Mutations in an antibody Fv directed at a Streptomycetaceae acyl carrier protein

The Fv covers a largely helical surface of its target, an acyl carrier protein from Streptomycetaceae. On these helices and the adjoining loops, aspartates and glutamates lie among nonpolar side chains, several of them leucines. All structures and changes in binding described here come from computation, not measurement.

Target sequence: MNIKSRLEKIWAAHLECEDDFQSSDFFDCGGTSVTAVHLAADIQEEFGVEIDALEVVTHGDFLLLVNLIAERVAADSEGGH

Starting Fv: VH: QVQLVQSGAEVKKPGSSVKVSCKASGGRLRGYPVSWVRQAPGQGLEWMGWIIAVLGKTNYAQKFQGRVIITADESSNTAYMELNSLKSEDTAVYYCAKAGPYYDEEDNAAHPVGLGIWGQGTMVTVSS VL: DIVLTQTPLSLPVSLGDQASISCRSSQSLVDKYGINYLHWYLQKPGQSPKLLIYKASNRFSGVPDRFSGSGSGTDFTLKISRVEAEDLGVYFCSQDLNGDAITFGAGTKLELK

Here is the predicted structure of the unmutated complex.
């Protein structure tokens, strides 16, 4: 399973805009500071990367968040730099 | 694509204040930082600070701490920069700028760093 | 603050020349994930700056492939393989490591000789 599909499941568990999340923004989907904390915690557990609530806020576009996770997963895996 | 449109040129006297607006269209400000950058005539670029509109969280360059106030109004999707106690050396073009999100033909939404979206600039002239 | 030093400050060229601009940082710009927070901008006369290269080597949308960025840590280079008239202007490097104070290099003016 790719990062995008795995994030879709986490996103749908916390946010309202399941049907069009490819163009969704965290706040348009009902996100709050509390939701950002929970989303960050689930992302860290699922992907084994460090991402905090502020980074969720500043990467609130779904595809932005996918790309942030992808960069950090790549850096950690396979003798990451 | 998000566009940033700034308020018009201003002429100010020393000791006064200026407030420049930066209205976003084609997307909401939300959690994406909006930076203010100035350029004196014939000079380079100087970062003044940023705001995260949805949080009201600011970060100011040390040089401007105490003189600059950056705010945002989510209902009008507009950021503001106010510079107080103006001096002649504050004469500059003032830009607002932000990182993403960007949507191109490859659906590339991820440039949360780097300032890819710039306002047109606002000339502020401080003279006696 | 992180100081960025660009060289040269002025770069006279003929159209079709290859051009190379250096940016050196007083501190490493690579984070713990190996990402370099160094970006390149072009400002044409009378215009706002435009992003060319982000994260050291990635071309921004719509930027021609004659532009390339390289380097890591403290030493970065922007190259233009064949200078065109539309490439003339001032090039700035910039850093935004850790979301602290953003800084810019002093600029490199690319101009016709």
């Amino acid at each position: 399973m790719n990062i995008k599909s795995r994030l879709e499941k986490i996103w749908a568990a916390h946010l309202e805009c399941e049907d069009d999340f490819q163009s969704s923004d965290f706040f348009d989907c009902g996100g709050t500071s509390v939701t950002a904390v929970h989303l960050a915690a689930d992302i860290q557990e699922e992907f084994g990367v460090e991402i905090d609530a502020l980074e969720v806020v500043t990467h609130g576009d779904f595809l932005l968040l996918v790309n942030l996770i992808a960069e950090r997963v790549a850096a950690d895996s396979e003798g990451g730099h | 694509q998000v566009q940033l449109v700034q308020s018009g040129a201003e002429v100010k006297k020393p000791g006064s204040s200026v407030k420049v607006s930066c209205k976003a269209s084609g997307g909401r400000l939300r959690g994406y930082p909006v930076s203010w950058v100035r350029q004196a005539p014939g000079q380079g670029l100087e970062w003044m600070g940023w705001i995260i509109a949805v949080l009201g969280k600011t970060n100011y360059a040390q040089k401007f701490q105490g003189r600059v106030i950056i705010t945002a109004d989510e209902s009008s999707n507009t950021a503001y920069m106010e510079l107080n106690s103006l001096k002649s050396e504050d004469t500059a073009v003032y830009y607002c700028a932000k990182a993403g999100p960007y949507y191109d033909e490859e659906d590339n939404a991820a440039h949360p760093v780097g300032l890819g979206i710039w306002g047109q600039g606002t000339m502020v002239t401080v003279s006696s | 603050d992180i100081v960025l030093t660009q060289t040269p400050l002025s770069l006279p060229v003929s159209l079709g020349d290859q051009a190379s601009i250096s940016c050196r940082s007083s501190q490493s710009l690579v984070d713990k994930y190996g990402i370099n927070y160094l970006h390149w901008y072009l400002q044409k006369p009378g215009q706002s700056p435009k992003l060319l290269i982000y994260k050291a080597s990635n071309r921004f949308s719509g930027v021609p492939d004659r532009f390339s960025g390289s380097g890591s840590g403290t030493d970065f280079t922007l190259k233009i393989s064949r200078v065109e008239a539309e490439d003339l202007g001032v090039y700035f490097c910039s850093q935004d490591l850790n979301g602290d104070a953003i800084t810019f290099g002093a600029g490199t003016k690319l101009e016709l000789k």

Binder residues carry the prefix H: (heavy chain) or L: (light chain), and target residues have none. Numbering is sequential along each chain, not by an antibody scheme. In the starting model, CDR-H1 reaches D25, F27, D28, T58, D61 and L64, and CDR-H2 rests against F27 and V57. CDR-H3 covers H59, D61, L63 and L64, while the light chain meets E50, E71, R72 and A75. Each variant is made from the best design so far, called the incumbent, and compared with it.

(1) H:P112L, in CDR-H3, is predicted to strengthen binding greatly, and the variant becomes the incumbent. Leucine lies against H59 and L64, as proline did, so the contacts alone do not explain the gain. Removing the proline ring may relax the loop backbone while leaving a side chain of suitable reach beside these residues.

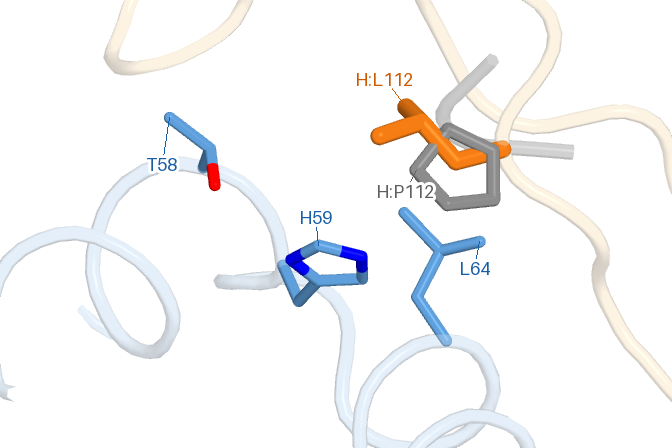
H:P112L beside target T58, H59 and L64, with the old side chain in gray, the new one in orange and target residues in blue. Only one of the repeated predictions is pictured each time, with dashes for its possible hydrogen bonds; the text goes by what most predictions agree on, which may be fewer bonds.

(2) H:P101E, also in CDR-H3, is predicted to impair binding severely. Glutamate keeps proline's contact with L64 but brings a negative charge close to D61. H:Y103 loses its hydrogen bond and packing with D61, and H:Y32 leaves T58, although L:K32 gains packing against E50. Repulsion between the carboxylates is a likely cause, and proline stays.

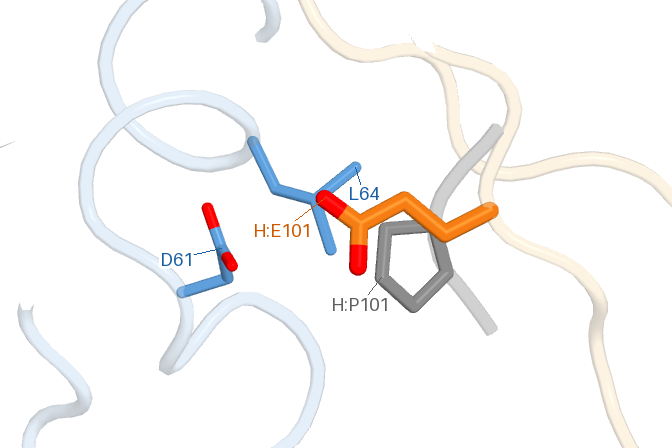
H:P101E with target residues D61 and L64.

(3) The CDR-H3 variant H:H111P ranks far worse than the incumbent. Histidine forms a hydrogen bond to N67, whereas proline only grazes L64, and neighboring H:A110 comes away from L63 and L64. Proline has no polar side chain to offer the asparagine amide, and it probably reshapes the loop as well.

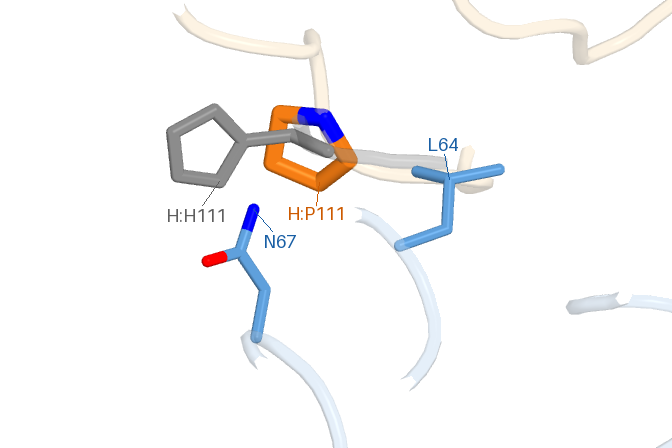
H:H111P with target residues L64 and N67.

(4) H:I52T, in CDR-H2, is predicted to be highly damaging. Isoleucine makes only glancing contact with L54, V57 and T58, and threonine brushes T58 alone. Elsewhere, L:I35 gains contact with E71. Such small differences hardly account for the outcome, but the larger, nonpolar isoleucine may support the loop or help exclude water from this patch.

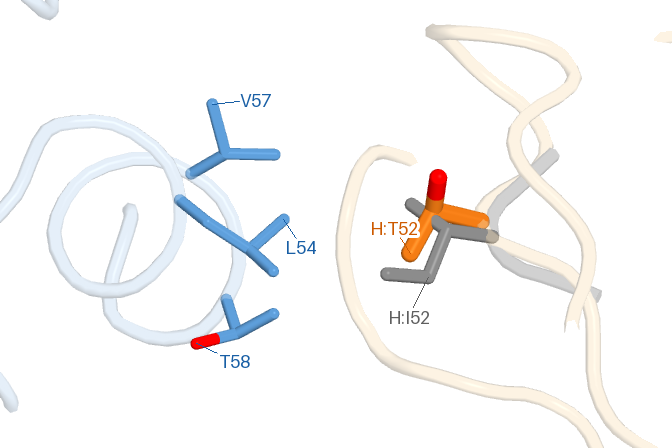
H:I52T with target residues L54, V57 and T58.

(5) H:L112Q, in CDR-H3, is predicted to be tolerated, ranking about level with the incumbent, which is retained. Glutamine keeps the contact with L64 but not that with H59, while H:Y32 exchanges its packing against L64 for a hydrogen bond to D25. The position therefore seems to require neither a wholly nonpolar side chain nor contact with H59. Glutamine's methylene groups may stand in for part of leucine.

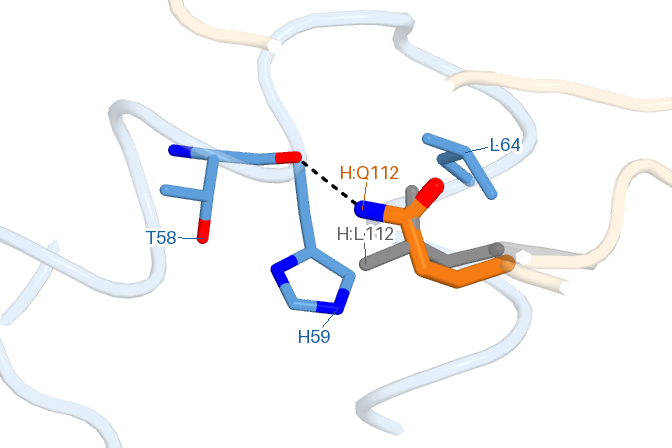
H:L112Q with target residues T58, H59 and L64.

(6) With H:I52H in CDR-H2, the Fv is predicted to bind much more weakly. Histidine skims T58 and lacks isoleucine's light contact with L54 and V57. Although H:Y32 gains a hydrogen bond to D61, packing is lost between H:R30 and F27, H:Y32 and T58, and H:P101 and L64. The polar ring may displace nearby loops. Together with the threonine result, this suggests a structural role for isoleucine.

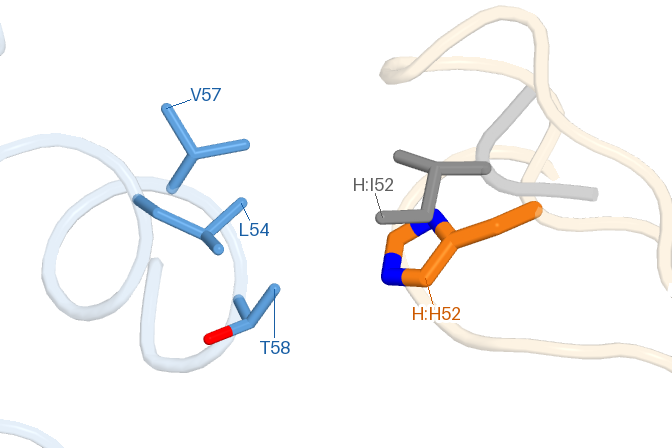
H:I52H with target residues L54, V57 and T58.

(7) L:Y33Q, in CDR-L1, is predicted to weaken binding sharply. Tyrosine lies against R72 and A75 and forms a hydrogen bond to the backbone of E50. Glutamine retains only the A75 contact. It can form hydrogen bonds too, but apparently lacks the reach and broad, flat surface that let tyrosine span the helix and the loop.

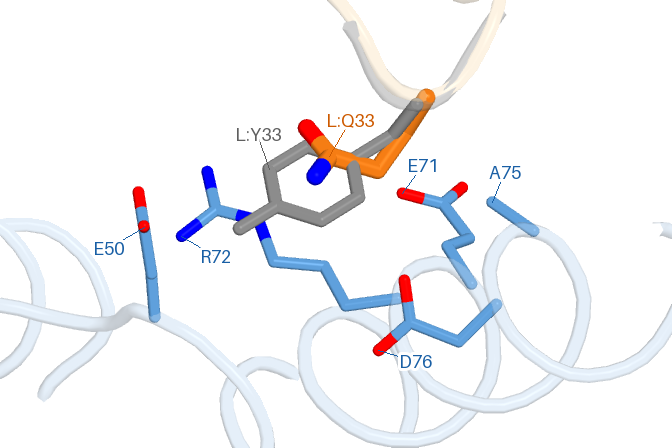
L:Y33Q with target residues E50, E71, R72, A75 and D76.

(8) H:A110K, in CDR-H3, is predicted to improve binding and joins H:P112L in the incumbent. Lysine preserves alanine's contacts with L63 and L64, adds packing and a salt bridge with D61, and makes a hydrogen bond from its backbone to N67. H:Y103 gives up its contacts with D61 and L63, while H:R30 gains a salt bridge to D25. Lysine plausibly suits this mixed patch because its hydrocarbon stem can lie along the leucines while its charged tip meets the aspartate.

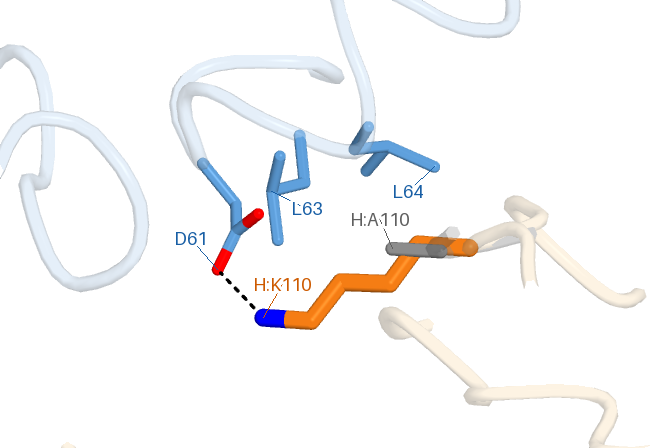
H:A110K with target residues D61, L63 and L64.

(9) H:L112F, in CDR-H3, ranks far below the new incumbent. Phenylalanine maintains the contacts with H59 and L64 and also reaches T58. In addition, H:Y32 gains a hydrogen bond to D25, and L:Y33 meets D76. The added contacts do not explain the decline; the rigid ring may be too bulky to fit without strain.

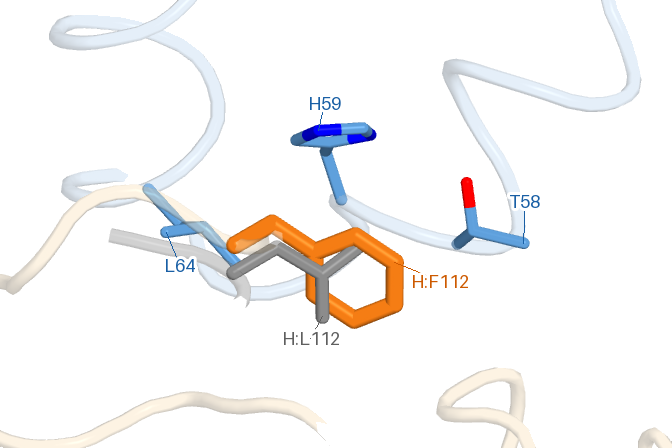
H:L112F with target residues T58, H59 and L64.

(10) H:L112I, at the same position, is predicted to weaken binding. Isoleucine touches H59 and L64 just as leucine does, so the contacts offer no explanation. The side chains are isomers, which points to shape: branching next to the backbone may suit this loop less well than the arrangement in leucine or glutamine.

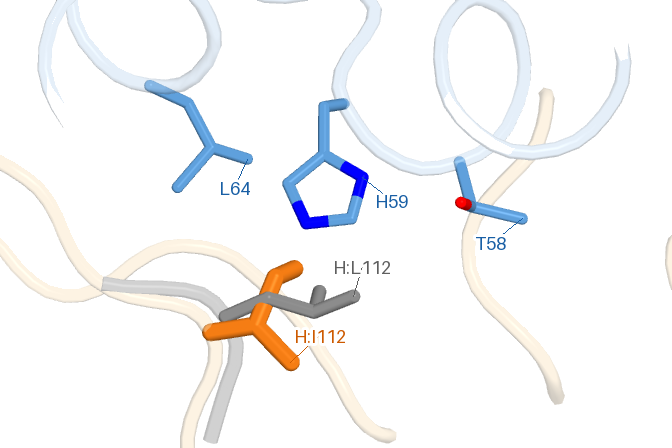
H:L112I with target residues T58, H59 and L64.

(11) H:R30L, in CDR-H1, is predicted to be very damaging. Arginine forms salt bridges with D25 and D28 and rests against F27, whereas leucine scarcely reaches D25 and F27. A new salt bridge from H:R28 to D28 does not appear to compensate. This acidic patch seems to favor a long, positively charged side chain at H:30.

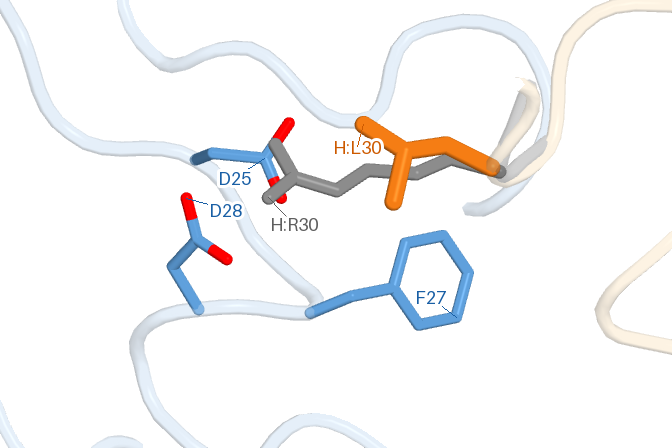
H:R30L with target residues D25, F27 and D28.

(12) The CDR-H2 variant H:L55F is predicted to bind far more weakly. Phenylalanine keeps leucine's contact with V57 and adds F27, and L:Y33 gains contact with D76. Nothing in these contacts accounts for the loss. Although an aromatic ring is chemically compatible with this nonpolar patch, its size or shape may fit poorly.

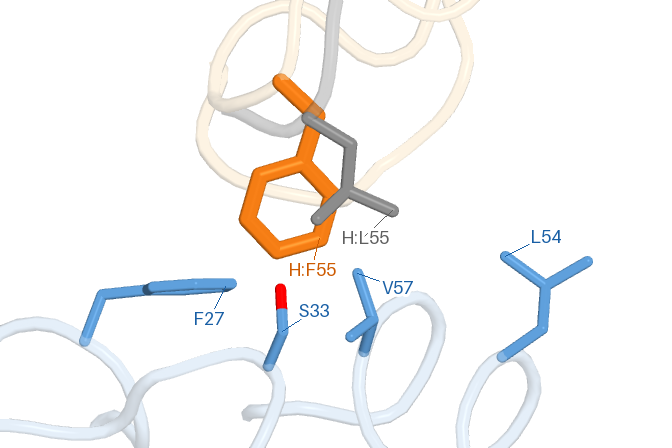
H:L55F with target residues F27, S33, L54 and V57.

(13) H:L112A, in CDR-H3, is predicted to impair binding. Alanine still meets L64 but no longer reaches H59. H:K57 also separates from L54, while H:Y32 gains a hydrogen bond to D25. Because glutamine loses H59 without an evident penalty, the likelier cause is that a methyl group fills too little of the space.

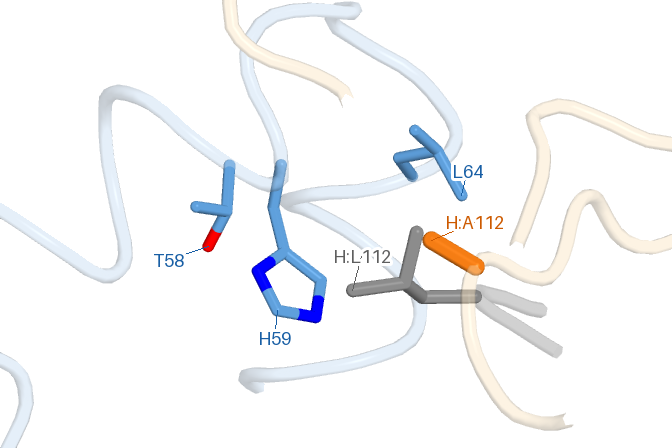
H:L112A with target residues T58, H59 and L64.

(14) H:R30Y, in CDR-H1, ranks much worse than the incumbent. Tyrosine lies against D25 and forms a hydrogen bond to D28, but arginine's salt bridges and F27 contact disappear, as does the contact of H:K57 with L54. As with leucine, the result suggests that a neutral side chain is a poor substitute for the charge, even when it reaches the aspartates.

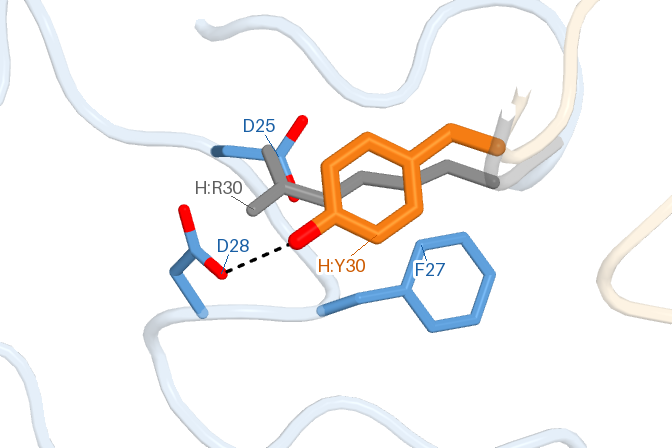
H:R30Y with target residues D25, F27 and D28.

(15) H:L112P, which restores the starting residue in CDR-H3, is predicted to weaken binding greatly. Proline still contacts H59 and L64, but H:K110 loses its packing and salt bridge with D61, and H:R30 loses its bridge to D25. H:Y103 regains its hydrogen bond to D61, and H:A109 settles against L63 and L64. These shifts suggest that proline acts through loop conformation, which may in turn govern whether the lysine reaches D61.

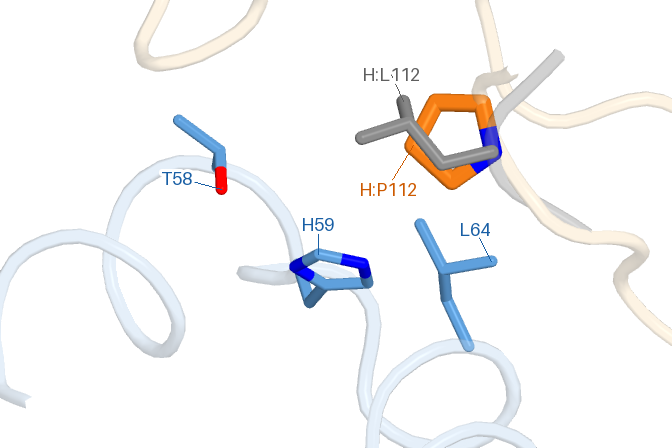
H:L112P with target residues T58, H59 and L64.

(16) L:Y33R, in CDR-L1, is predicted to impair binding severely. It removes the tyrosine that links the E50 backbone with R72 and A75. The variant cannot be placed reliably on the target, so its contacts are unknown. Loss of the ring and a positive charge near R72 are possible causes.

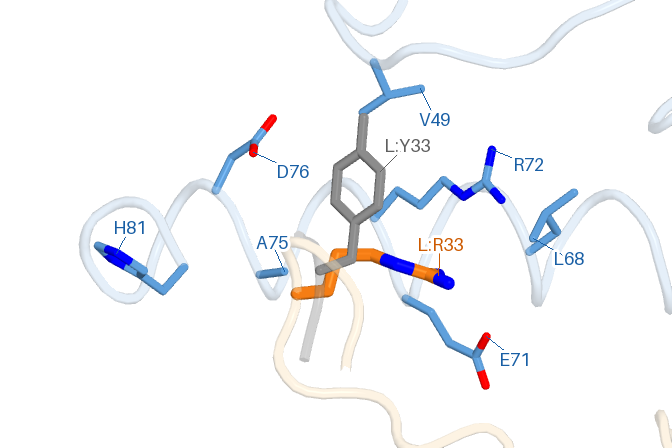
L:Y33R, superimposed on the incumbent's pose, with target residues including V49, E71, R72, A75 and D76.

(17) H:P33N, in CDR-H1, ranks far worse, and the incumbent stands. Proline makes only marginal contact with T58, and the modelled position of the variant is too uncertain to assign contacts to asparagine. Proline may hold this loop in a useful shape, but the contacts cannot establish that.

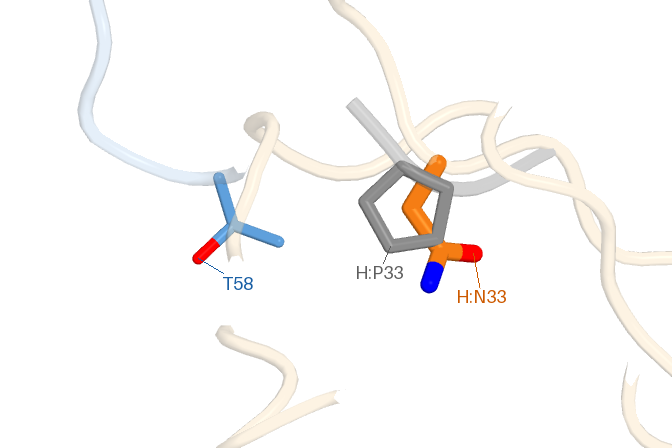
H:P33N, superimposed on the incumbent's pose, with target residue T58.

The best design overall is H:P112L/H:A110K. It is predicted to bind much more tightly than the starting Fv, and its interface is modelled with moderate confidence.

Final Fv: VH: QVQLVQSGAEVKKPGSSVKVSCKASGGRLRGYPVSWVRQAPGQGLEWMGWIIAVLGKTNYAQKFQGRVIITADESSNTAYMELNSLKSEDTAVYYCAKAGPYYDEEDNAKHLVGLGIWGQGTMVTVSS VL: DIVLTQTPLSLPVSLGDQASISCRSSQSLVDKYGINYLHWYLQKPGQSPKLLIYKASNRFSGVPDRFSGSGSGTDFTLKISRVEAEDLGVYFCSQDLNGDAITFGAGTKLELK

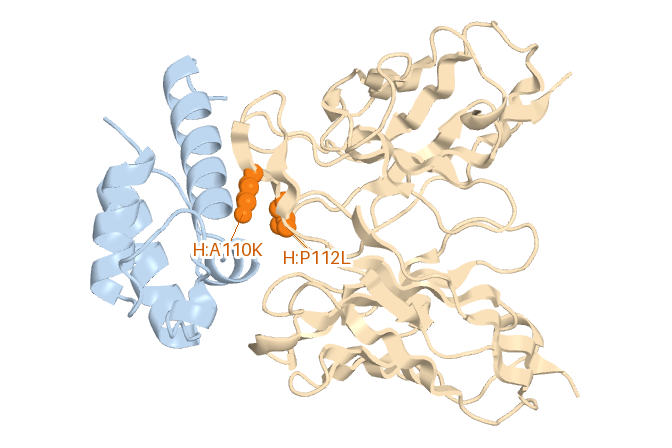
The whole final complex, with the target in pale blue, the binder in pale orange and the side chains that differ from the start as orange spheres.

Against this target, the predictions favor long, positively charged side chains opposite the acidic residues: arginine at H:30 for D25 and D28, with F27 alongside, and lysine at H:110 for D61, beside L63 and L64. At H:112, next to H59 and L64, they favor a medium-sized side chain that does not branch next to the backbone, with leucine retained and glutamine tolerated. They also favor keeping H:H111 for its hydrogen bond to N67, L:Y33 to span E50, R72 and A75, and H:L55 against V57. H:I52 and H:P33 appear to matter despite minimal contact. Salt bridges from L:K32 to E50 and L:K55 to E71, and contacts made by H:Y32, H:V54, H:K57 and H:A109, complete the modelled interface, although no variant tests them.

The predictions argue against an acidic residue at H:101 near D61, neutral replacements at H:30, polar replacements at H:52, and proline at H:111 or H:112. They also disfavor phenylalanine at H:55 or H:112, where the ring touches more of the target yet ranks far below leucine.